User: The target is a CheW-like domain-containing protein from Shewanella.

Target sequence: MIKSMLTKVINLEPRYLGLISVDMDLDAERIIIMDRISGSILNNTLRPQSGISKTIVSKNYTTLNNIIVGIVDDNMTYNCKFIDGIQAELVDANTVDISQ

Starting antibody Fv, numbered sequentially along each chain: VH: QVQLVQSGAEVKKPGSSVKVSCKASGGSIRKDRVSWVRQAPGQGLEWMGWIISVIGFANYAQKFQGRVIITADESSNTAYMELNSLKSEDTAVYYCAKKKKPSEEKLIKFNLNALDIWGQGTMVTVSS VL: DIVLTQTPLSLPVSLGDQASISCRSSQSVAIINGNRQLHWYLQKPGQSPKLLIYKVSDRASGVPDRFSGSGSGTDFTLKISRVEAEDLGVYFCSQVDHELTVTFGAGTKLELK

Folding the sequences together gives this model.
């Protein structure tokens, strides 16, 4: 109730975020997501059981190709793989489901 | 390279169950998502769910939750779809399908969930 | 749940015509691995569906370049520059969401006039 009413009053401004969804090979044990300009780590987590990792980032990443996504094997049995130049998906903060 | 071969046509009575098999050859489906898609006569495609065999993790379309059970047997390289409490509107062709796996096994990959290998389909007819 | 609306549902053509099929999503189609998860399938009579276009615009192996896909967020188009007899059948668009669930459009039947 109060949360809903507060959201309506405060949110005369839209609330948008960036979503990075990565569907990982089962042999990938970890995902690392970086800002390609600053080198800042935006996410460093284990692969979820479903295989799809979801990371919320600033909406600023939705208009820029500034994301590097890496999937890695903690056992080091397999070579890692990276994708450069990823742009986050614009999502509504109130409806996005990041459960994994 | 990988081929999916499904079990034969079935005729079932309302209220019963059906279990359709999907055997893979030319490659393991152990780490793959195997999807099940059905098509009623003269109608479109309807996704039912998928399974990852090696971990036994299944994801179902909400419409079928509680009636469908998707399983897999690693030793026989076979996926199964069981649909319970059959009704006449379950009369359809049932397909298994998966993404083609790249040949390089030592490189981890970003998955693609597009279905480019399909079984031949299994007609299931539900009638009294 | 995401609804994919295809138009037209039936598209009569003469061989050699250009054909255009629309797929509109009720919600923005998910981006996974940096790619929008909108795919096209062709089902010829009596056959299993066949992947035609994936990730909006990428042709599957063996698909001629007369097929092209395009689109953004919610509006997607499949074009056939010159229809051939082998192109007749039912075209389905499909999407994959952030939970890896799949939905299909109702289909567009490409058929001779």
């Amino acid at each position: 109730m109060i949360k809903s009413m507060l959201t309506k009053v405060i949110n005369l401004e839209p609330r948008y975020l960036g979503l990075i969804s990565v569907d990982m090979d089962l042999d990938a044990e970890r995902i690392i997501i970086m800002d390609r300009i600053s080198g800042s780590i935006l996410n460093n987590t284990l692969r979820p059981q479903s295989g799809i990792s979801k990371t919320i980032v600033s909406k600023n990443y939705t208009t820029l190709n500034n994301i590097i996504v890496g999937i890695v094997d903690d056992n080091m049995t397999y070579n890692c793989k990276f994708i450069d130049g990823i742009q986050a998906e614009l999502v509504d903060a109130n409806t996005v489901d990041i459960s994994q | 390279q990988v081929q999916l071969v499904q079990s034969g046509a079935e005729v079932k009575k309302p209220g019963s169950s059906v279990k359709v098999s999907c055997k893979a050859s030319g490659g393991s489906i152990r780490k793959d998502r195997v999807s099940w898609v059905r098509q009623a006569p003269g109608q479109g495609l309807e996704w039912m769910g998928w399974i990852i065999s090696v971990i036994g993790f299944a994801n179902y379309a909400q419409k079928f939750q509680g009636r469908v059970i998707i399983t897999a047997d690693e030793s026989s390289n076979t996926a199964y779809m069981e649909l319970n409490s059959l009704k006449s509107e379950d009369t359809a062709v049932y397909y298994c399908a998966k993404k083609k796996k790249p040949s390089e096994e030592k490189l981890i990959k970003f998955n693609l969930n597009a279905l480019d290998i399909w079984g031949q389909g299994t007609m299931v007819t539900v009638s009294s | 749940d995401i609804v994919l609306t295809q138009t037209p549902l039936s598209l009569p053509v003469s061989l050699g015509d250009q054909a255009s099929i629309s797929c509109r999503s009720s919600q923005s189609v998910a981006i996974i691995n940096g790619n929008r998860q909108l795919h096209w399938y062709l089902q010829k009579p009596g056959q299993s569906p066949k992947l035609l276009i994936y990730k909006v615009s990428d042709r599957a192996s063996g698909v001629p370049d007369r097929f092209s896909g395009s689109g953004s967020g919610t509006d997607f188009t499949l074009k056939i520059s010159r229809v051939e007899a082998e192109d007749l059948g039912v075209y389905f668009c499909s999407q994959v969401d952030h939970e890896l669930t799949v939905t299909f459009g109702a289909g567009t039947k490409l058929e001779l006039k």

All structures and binding effects discussed here are computed predictions, not experimental measurements.

The first mutant is VH L107E + I108L, in CDR-H3. VH Leu107 only grazes the target, while VH Ile108 rests against target Asp27, Ala28, Ile71, Val72, Tyr78 and Cys80. Which way does binding move?

Expert: Upward: predicted binding improves, and this becomes the running best. VH Glu107 forms a salt bridge with target Lys81. VH Leu108 keeps most of the old packing and adds a backbone hydrogen bond to target Asn79. Either the charge pairing or the different branching at position 108 could be responsible.

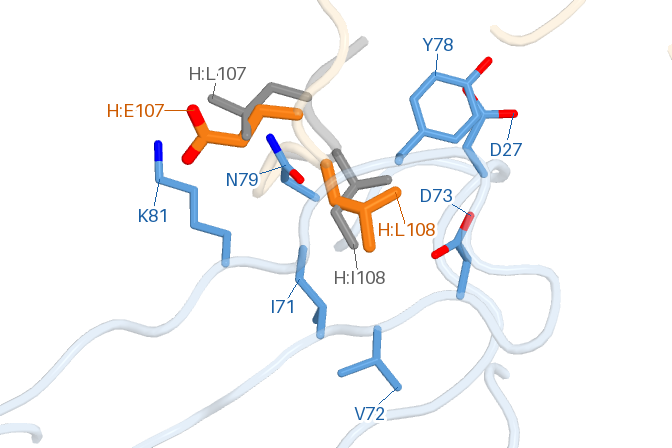
VH L107E + I108L near target Ile71, Tyr78, Asn79 and Lys81, with old side chains gray, new ones orange and target residues blue. The close-ups each come from a single predicted structure, whose polar contacts are dashed; the text follows the consensus of the predictions, so the two can differ.

User: Take VH I52E + N111S. VH Ile52, in CDR-H2, touches target Leu26, and VH Asn111, in CDR-H3, hydrogen-bonds to target Asp23 and the Met24 backbone. Would binding be unaffected?

Expert: No, it is predicted to drop. VH Glu52 still touches target Leu26 and pairs with target Arg47, but VH Ser111 makes no lasting contact, and VH Lys109 loses a backbone hydrogen bond to target Asp25. Serine may be too short to replace asparagine, though a charge against leucine could also cost something.

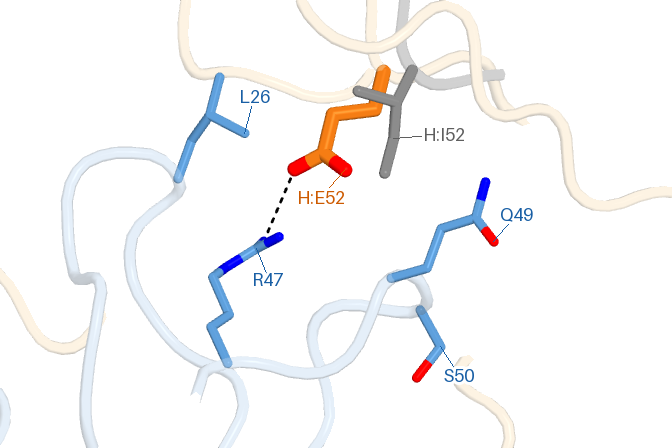
VH I52E beside target Leu26, Arg47, Gln49 and Ser50.

User: In CDR-L3, VL Glu99 pairs with target Lys54 but lies near the like-charged target Asp97, and VL Leu100 contacts target Asp23 and Ile52. Does VL E99N + L100M enhance binding?

Expert: No, modelled binding is essentially unaltered, so the running best stays. VL Asn99 hydrogen-bonds to target Lys54 and Asp97, and VL Met100 covers the same residues as leucine. Giving up a salt bridge may roughly cancel the benefit of removing a repulsion.

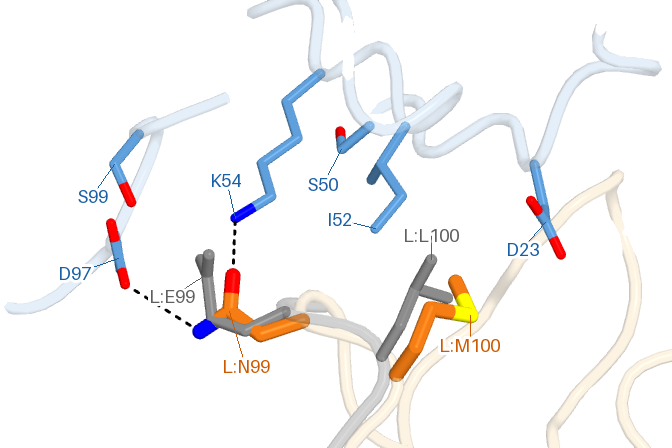
VL E99N + L100M with target Asp23, Ile52, Lys54 and Asp97.

User: VH L108K + N111L replaces the leucine lying on target Ala28, Ile71, Val72 and Tyr78, and the asparagine bonded to target Asp23 and Met24. In which direction does binding go?

Expert: Downward: predicted binding deteriorates sharply. No reliable bound structure emerges, so there are no new contacts to read. Plausibly, lysine brings a charge into a largely nonpolar patch while leucine cannot supply asparagine's side-chain hydrogen bonds, but their shares cannot be separated.

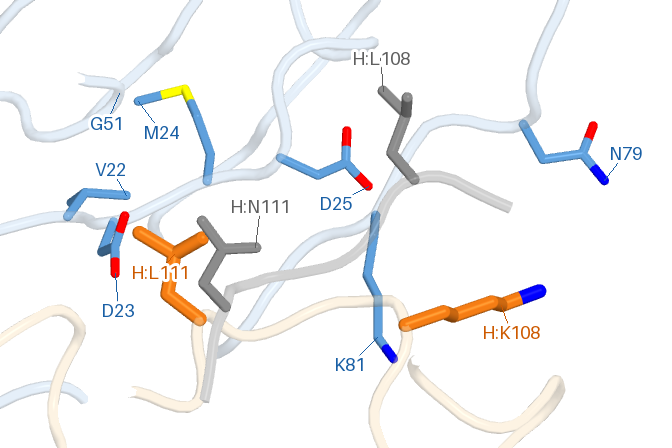
VH L108K + N111L overlaid on the running best's pose, near target Asp23, Met24, Asp25 and Asn79.

User: VH I52Q + L108Y changes the isoleucine on target Leu26 and that same leucine, whose backbone bonds to target Asn79. Is it true that binding stays the same?

Expert: No, it is expected to fall. VH Gln52 still meets target Leu26. VH Tyr108 spreads over more of the target and hydrogen-bonds to its Asp73 backbone, but the backbone bond to target Asn79 disappears. The ring may shift the loop, or glutamine may be a poorer partner for leucine.

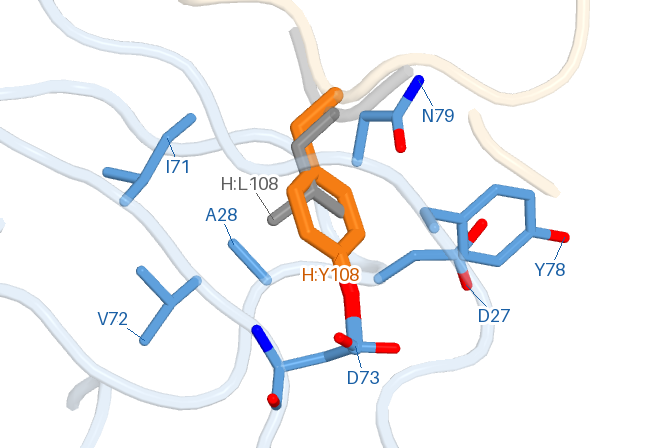
VH L108Y among target Ala28, Ile71, Val72, Asp73, Tyr78 and Asn79.

User: VH Phe110, in CDR-H3, sits against target Val22, Val69, Ile71, Lys81 and Ile83, while VL Val29, in CDR-L1, just brushes target Glu89. Is binding enhanced by VH F110Y + VL V29D?

Expert: No, the prediction is greatly diminished binding, with no dependable placement on the target. The added hydroxyl may lack room or a partner among those nonpolar side chains. The aspartate could also repel target Glu89 or disturb CDR-L1, so the loss cannot be pinned on tyrosine alone.

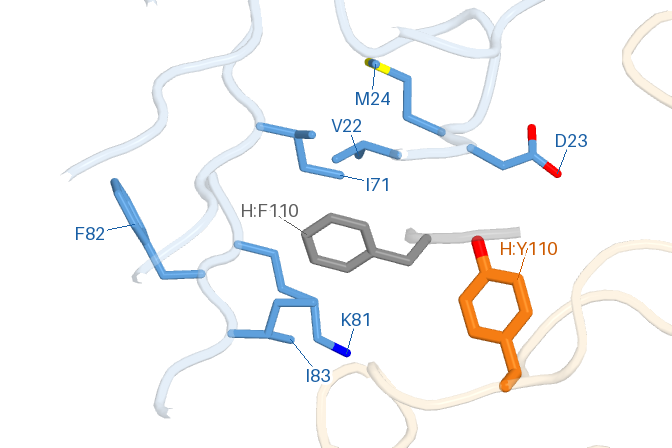
VH F110Y superposed on the running best's pose, with target Val22, Ile71, Lys81 and Ile83.

User: VH L108R, by itself, replaces the leucine that contacts target Asp27 as well as Ala28, Ile71, Val72 and Tyr78. Which way does binding change?

Expert: Computed binding deteriorates steeply, and the model settles on no trustworthy complex. Here a single substitution is enough. Despite the nearby target Asp27, the patch appears to reject a long, charged side chain, which also fits the lysine mutant.

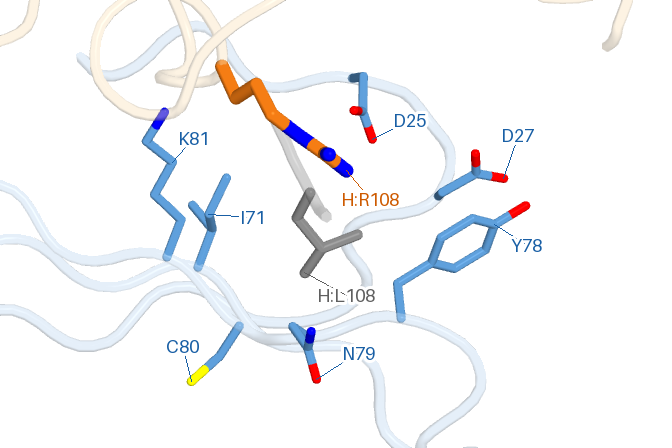
VH L108R laid over the running best's pose, near target Asp25, Asp27, Ile71 and Tyr78.

User: VH Ile55, in CDR-H2, leans on target Gln49. Would VH I55N leave binding unaffected?

Expert: No, predicted binding rises, and this is the new running best. VH Asn55 hydrogen-bonds to the target Gln49 backbone. VH Trp50 and Ile52 also gain contact with target Ser50, and VH Lys101 pairs with target Asp27. A small amide probably suits this polar loop better than a hydrocarbon and may let its neighbors settle closer.

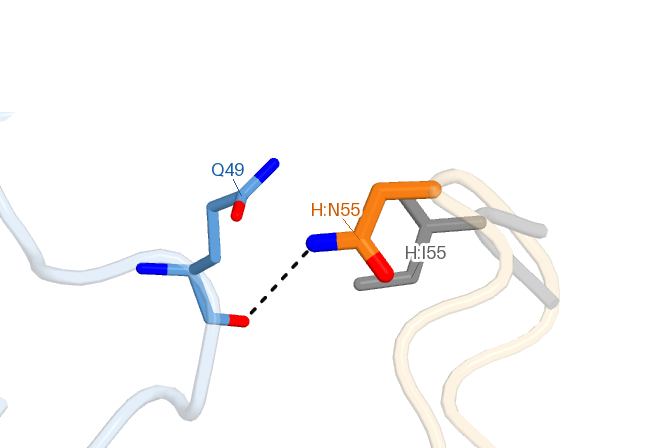
VH I55N next to target Gln49.

User: Neither VH Glu104 nor VH Leu112, both in CDR-H3, holds a steady contact with the target. Does VH E104K + L112D enhance binding?

Expert: Yes, it is enhanced in the prediction, and both substitutions join the running best. VH Lys104 forms salt bridges with target Asp25 and Asp27 and lies against target Tyr78, while VH Asp112 stays out of contact. VH Lys99 now pairs with target Asp23, although VH Lys109 and Asn111 lose backbone bonds to the target. Reversing the charge beside an acidic loop is the likeliest explanation, but an indirect effect of VH Asp112 remains possible.

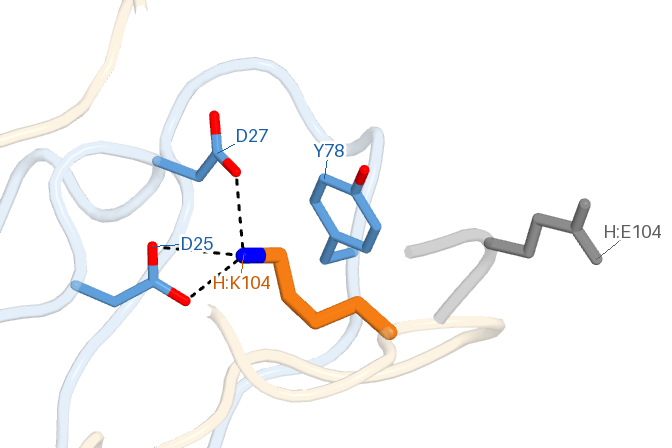
VH E104K with target Asp25, Asp27 and Tyr78, the earlier binder overlaid on the mutant's pose.

User: In CDR-L1, VL Ile31 touches target Glu89 and bonds to it through its backbone, and VL Asn33 bonds to the backbones of target Ser21 and Asp23. What direction does VL I31Y + N33G take?

Expert: Downward: modelled binding weakens. VL Tyr31 preserves the contacts with target Glu89. VL Gly33 keeps the backbone bond to target Ser21 but loses the one to Asp23, and the VH Lys99 salt bridge goes too. Removing the amide and loosening the loop may explain it, though tyrosine could contribute.

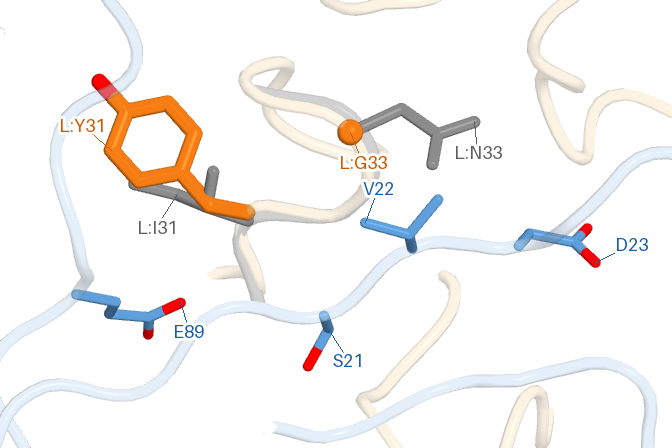
VL I31Y + N33G alongside target Ser21, Val22, Asp23 and Glu89.

User: VL A30Y + I31R replaces an alanine that scarcely reaches target Glu89 and the isoleucine resting on it. Is binding unchanged?

Expert: No, it is predicted to drop. VL Tyr30 contacts target Leu19 and Glu89, and VL Arg31 adds a salt bridge to target Glu89 and hydrogen bonds to target Gln87 and Ala88. However, VL His98 loses its hydrogen bonds to target Ser21 and Glu89, and VH Lys99 loses its salt bridge. The bulkier pair seems to gain contacts at the expense of existing ones.

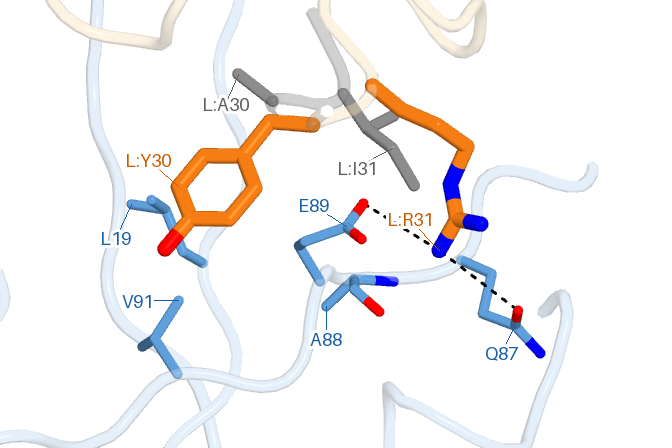
VL A30Y + I31R near target Leu19, Gln87, Ala88 and Glu89.

User: VH L108I + VL I31T restores the starting isoleucine in place of the leucine on the target's Ile71 patch, and shortens the VL residue lying on target Glu89. Is binding enhanced?

Expert: No, computed binding is diminished. VH Ile108 keeps the backbone bond to target Asn79 and additionally touches target Asp25 and Cys80. VL Thr31 keeps its backbone bond to target Glu89 but no longer packs there. That lost packing may matter, or leucine may simply fit better, as the first mutant would also allow.

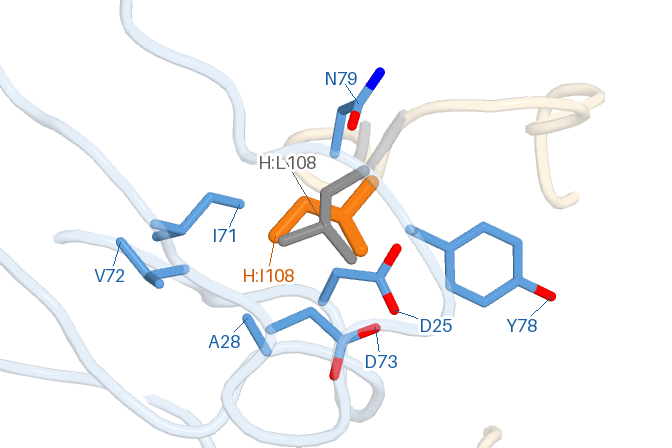
VH L108I among target Asp25, Ala28, Ile71, Val72, Tyr78 and Asn79.

User: VH Asp32, in CDR-H1, makes only glancing contact with target Leu26. Which way does VH D32G move binding?

Expert: Predicted binding deteriorates. Glycine grazes target Leu26 just as aspartate does, so the local contacts do not explain it. Elsewhere, VH Lys99 and Lys104 lose salt bridges to target Asp23 and Asp25 respectively, while VH Lys101 gains one to Asp25. The aspartate may help organize the neighboring loops.

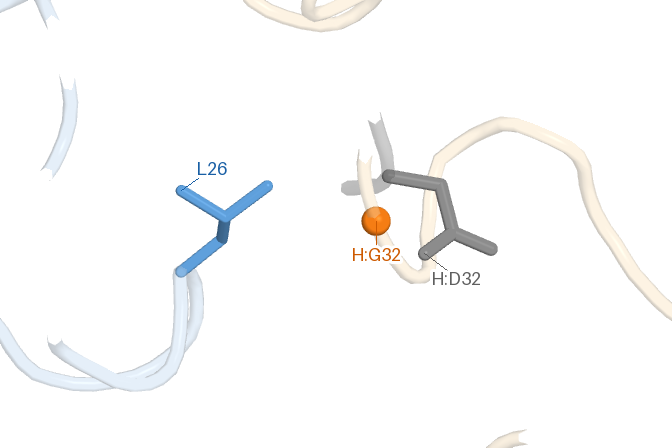
VH D32G beside target Leu26.

User: VH F110E + VL I31L replaces the ring set among target Val22, Val69, Ile71, Lys81 and Ile83, and the isoleucine on target Glu89. Would binding be unaffected?

Expert: No, it is expected to decline. VH Glu110 touches only target Ile83 and forms no salt bridge with target Lys81, whereas VL Leu31 retains isoleucine's contacts. The lost nonpolar packing at VH position 110 is therefore the more likely cause.

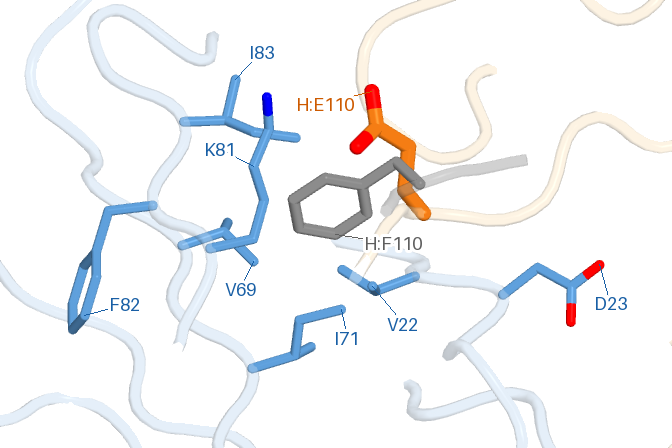
VH F110E with target Val22, Val69, Ile71, Lys81 and Ile83.

User: Which design comes out best overall?

Expert: The one carrying VH I55N + E104K + L107E + I108L + L112D, with VL unchanged. It is predicted to bind far better than the start, and its interface is modelled with confidence.

Its sequence is: VH: QVQLVQSGAEVKKPGSSVKVSCKASGGSIRKDRVSWVRQAPGQGLEWMGWIISVNGFANYAQKFQGRVIITADESSNTAYMELNSLKSEDTAVYYCAKKKKPSKEKELKFNDNALDIWGQGTMVTVSS VL: DIVLTQTPLSLPVSLGDQASISCRSSQSVAIINGNRQLHWYLQKPGQSPKLLIYKVSDRASGVPDRFSGSGSGTDFTLKISRVEAEDLGVYFCSQVDHELTVTFGAGTKLELK

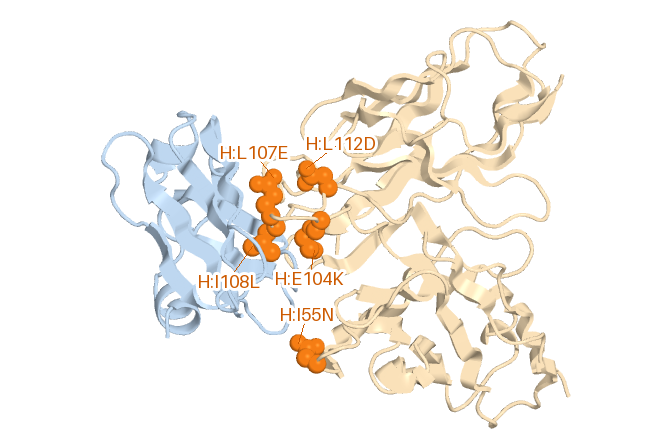
The whole final complex, with the target pale blue, the binder pale orange and side chains that differ from the start as orange spheres.

User: What does this target want from a binder?

Expert: The predictions favor nonpolar CDR-H3 anchors on either side of target Ile71: leucine at VH 108, facing target Ala28, Val72 and Tyr78, and phenylalanine at VH 110, facing target Val22, Val69 and Ile83. Around them they favor complementary charges, with VH Lys104 and Lys31 at the target's Asp25 to Asp27 loop, VH Arg33 and Lys99 at target Asp23, and VH Glu107 at target Lys81. A small hydrogen-bonding side chain at VH 55 suits the target Gln49 backbone.

They also favor keeping VL Ile31, Asn33 and His98 along target Ser21, Asp23 and Glu89, and VH Ile52 on target Leu26, though that evidence comes from paired substitutions. VH Asn111 looks worth keeping on similar grounds, although its contacts fade in the final model. VL 99 and 100 appear more tolerant.

The predictions disfavor arginine at VH 108 and glycine at VH 32, and probably any charged or more polar residue at either anchor. They also argue against CDR-L1 bulk that adds contacts while displacing established hydrogen bonds.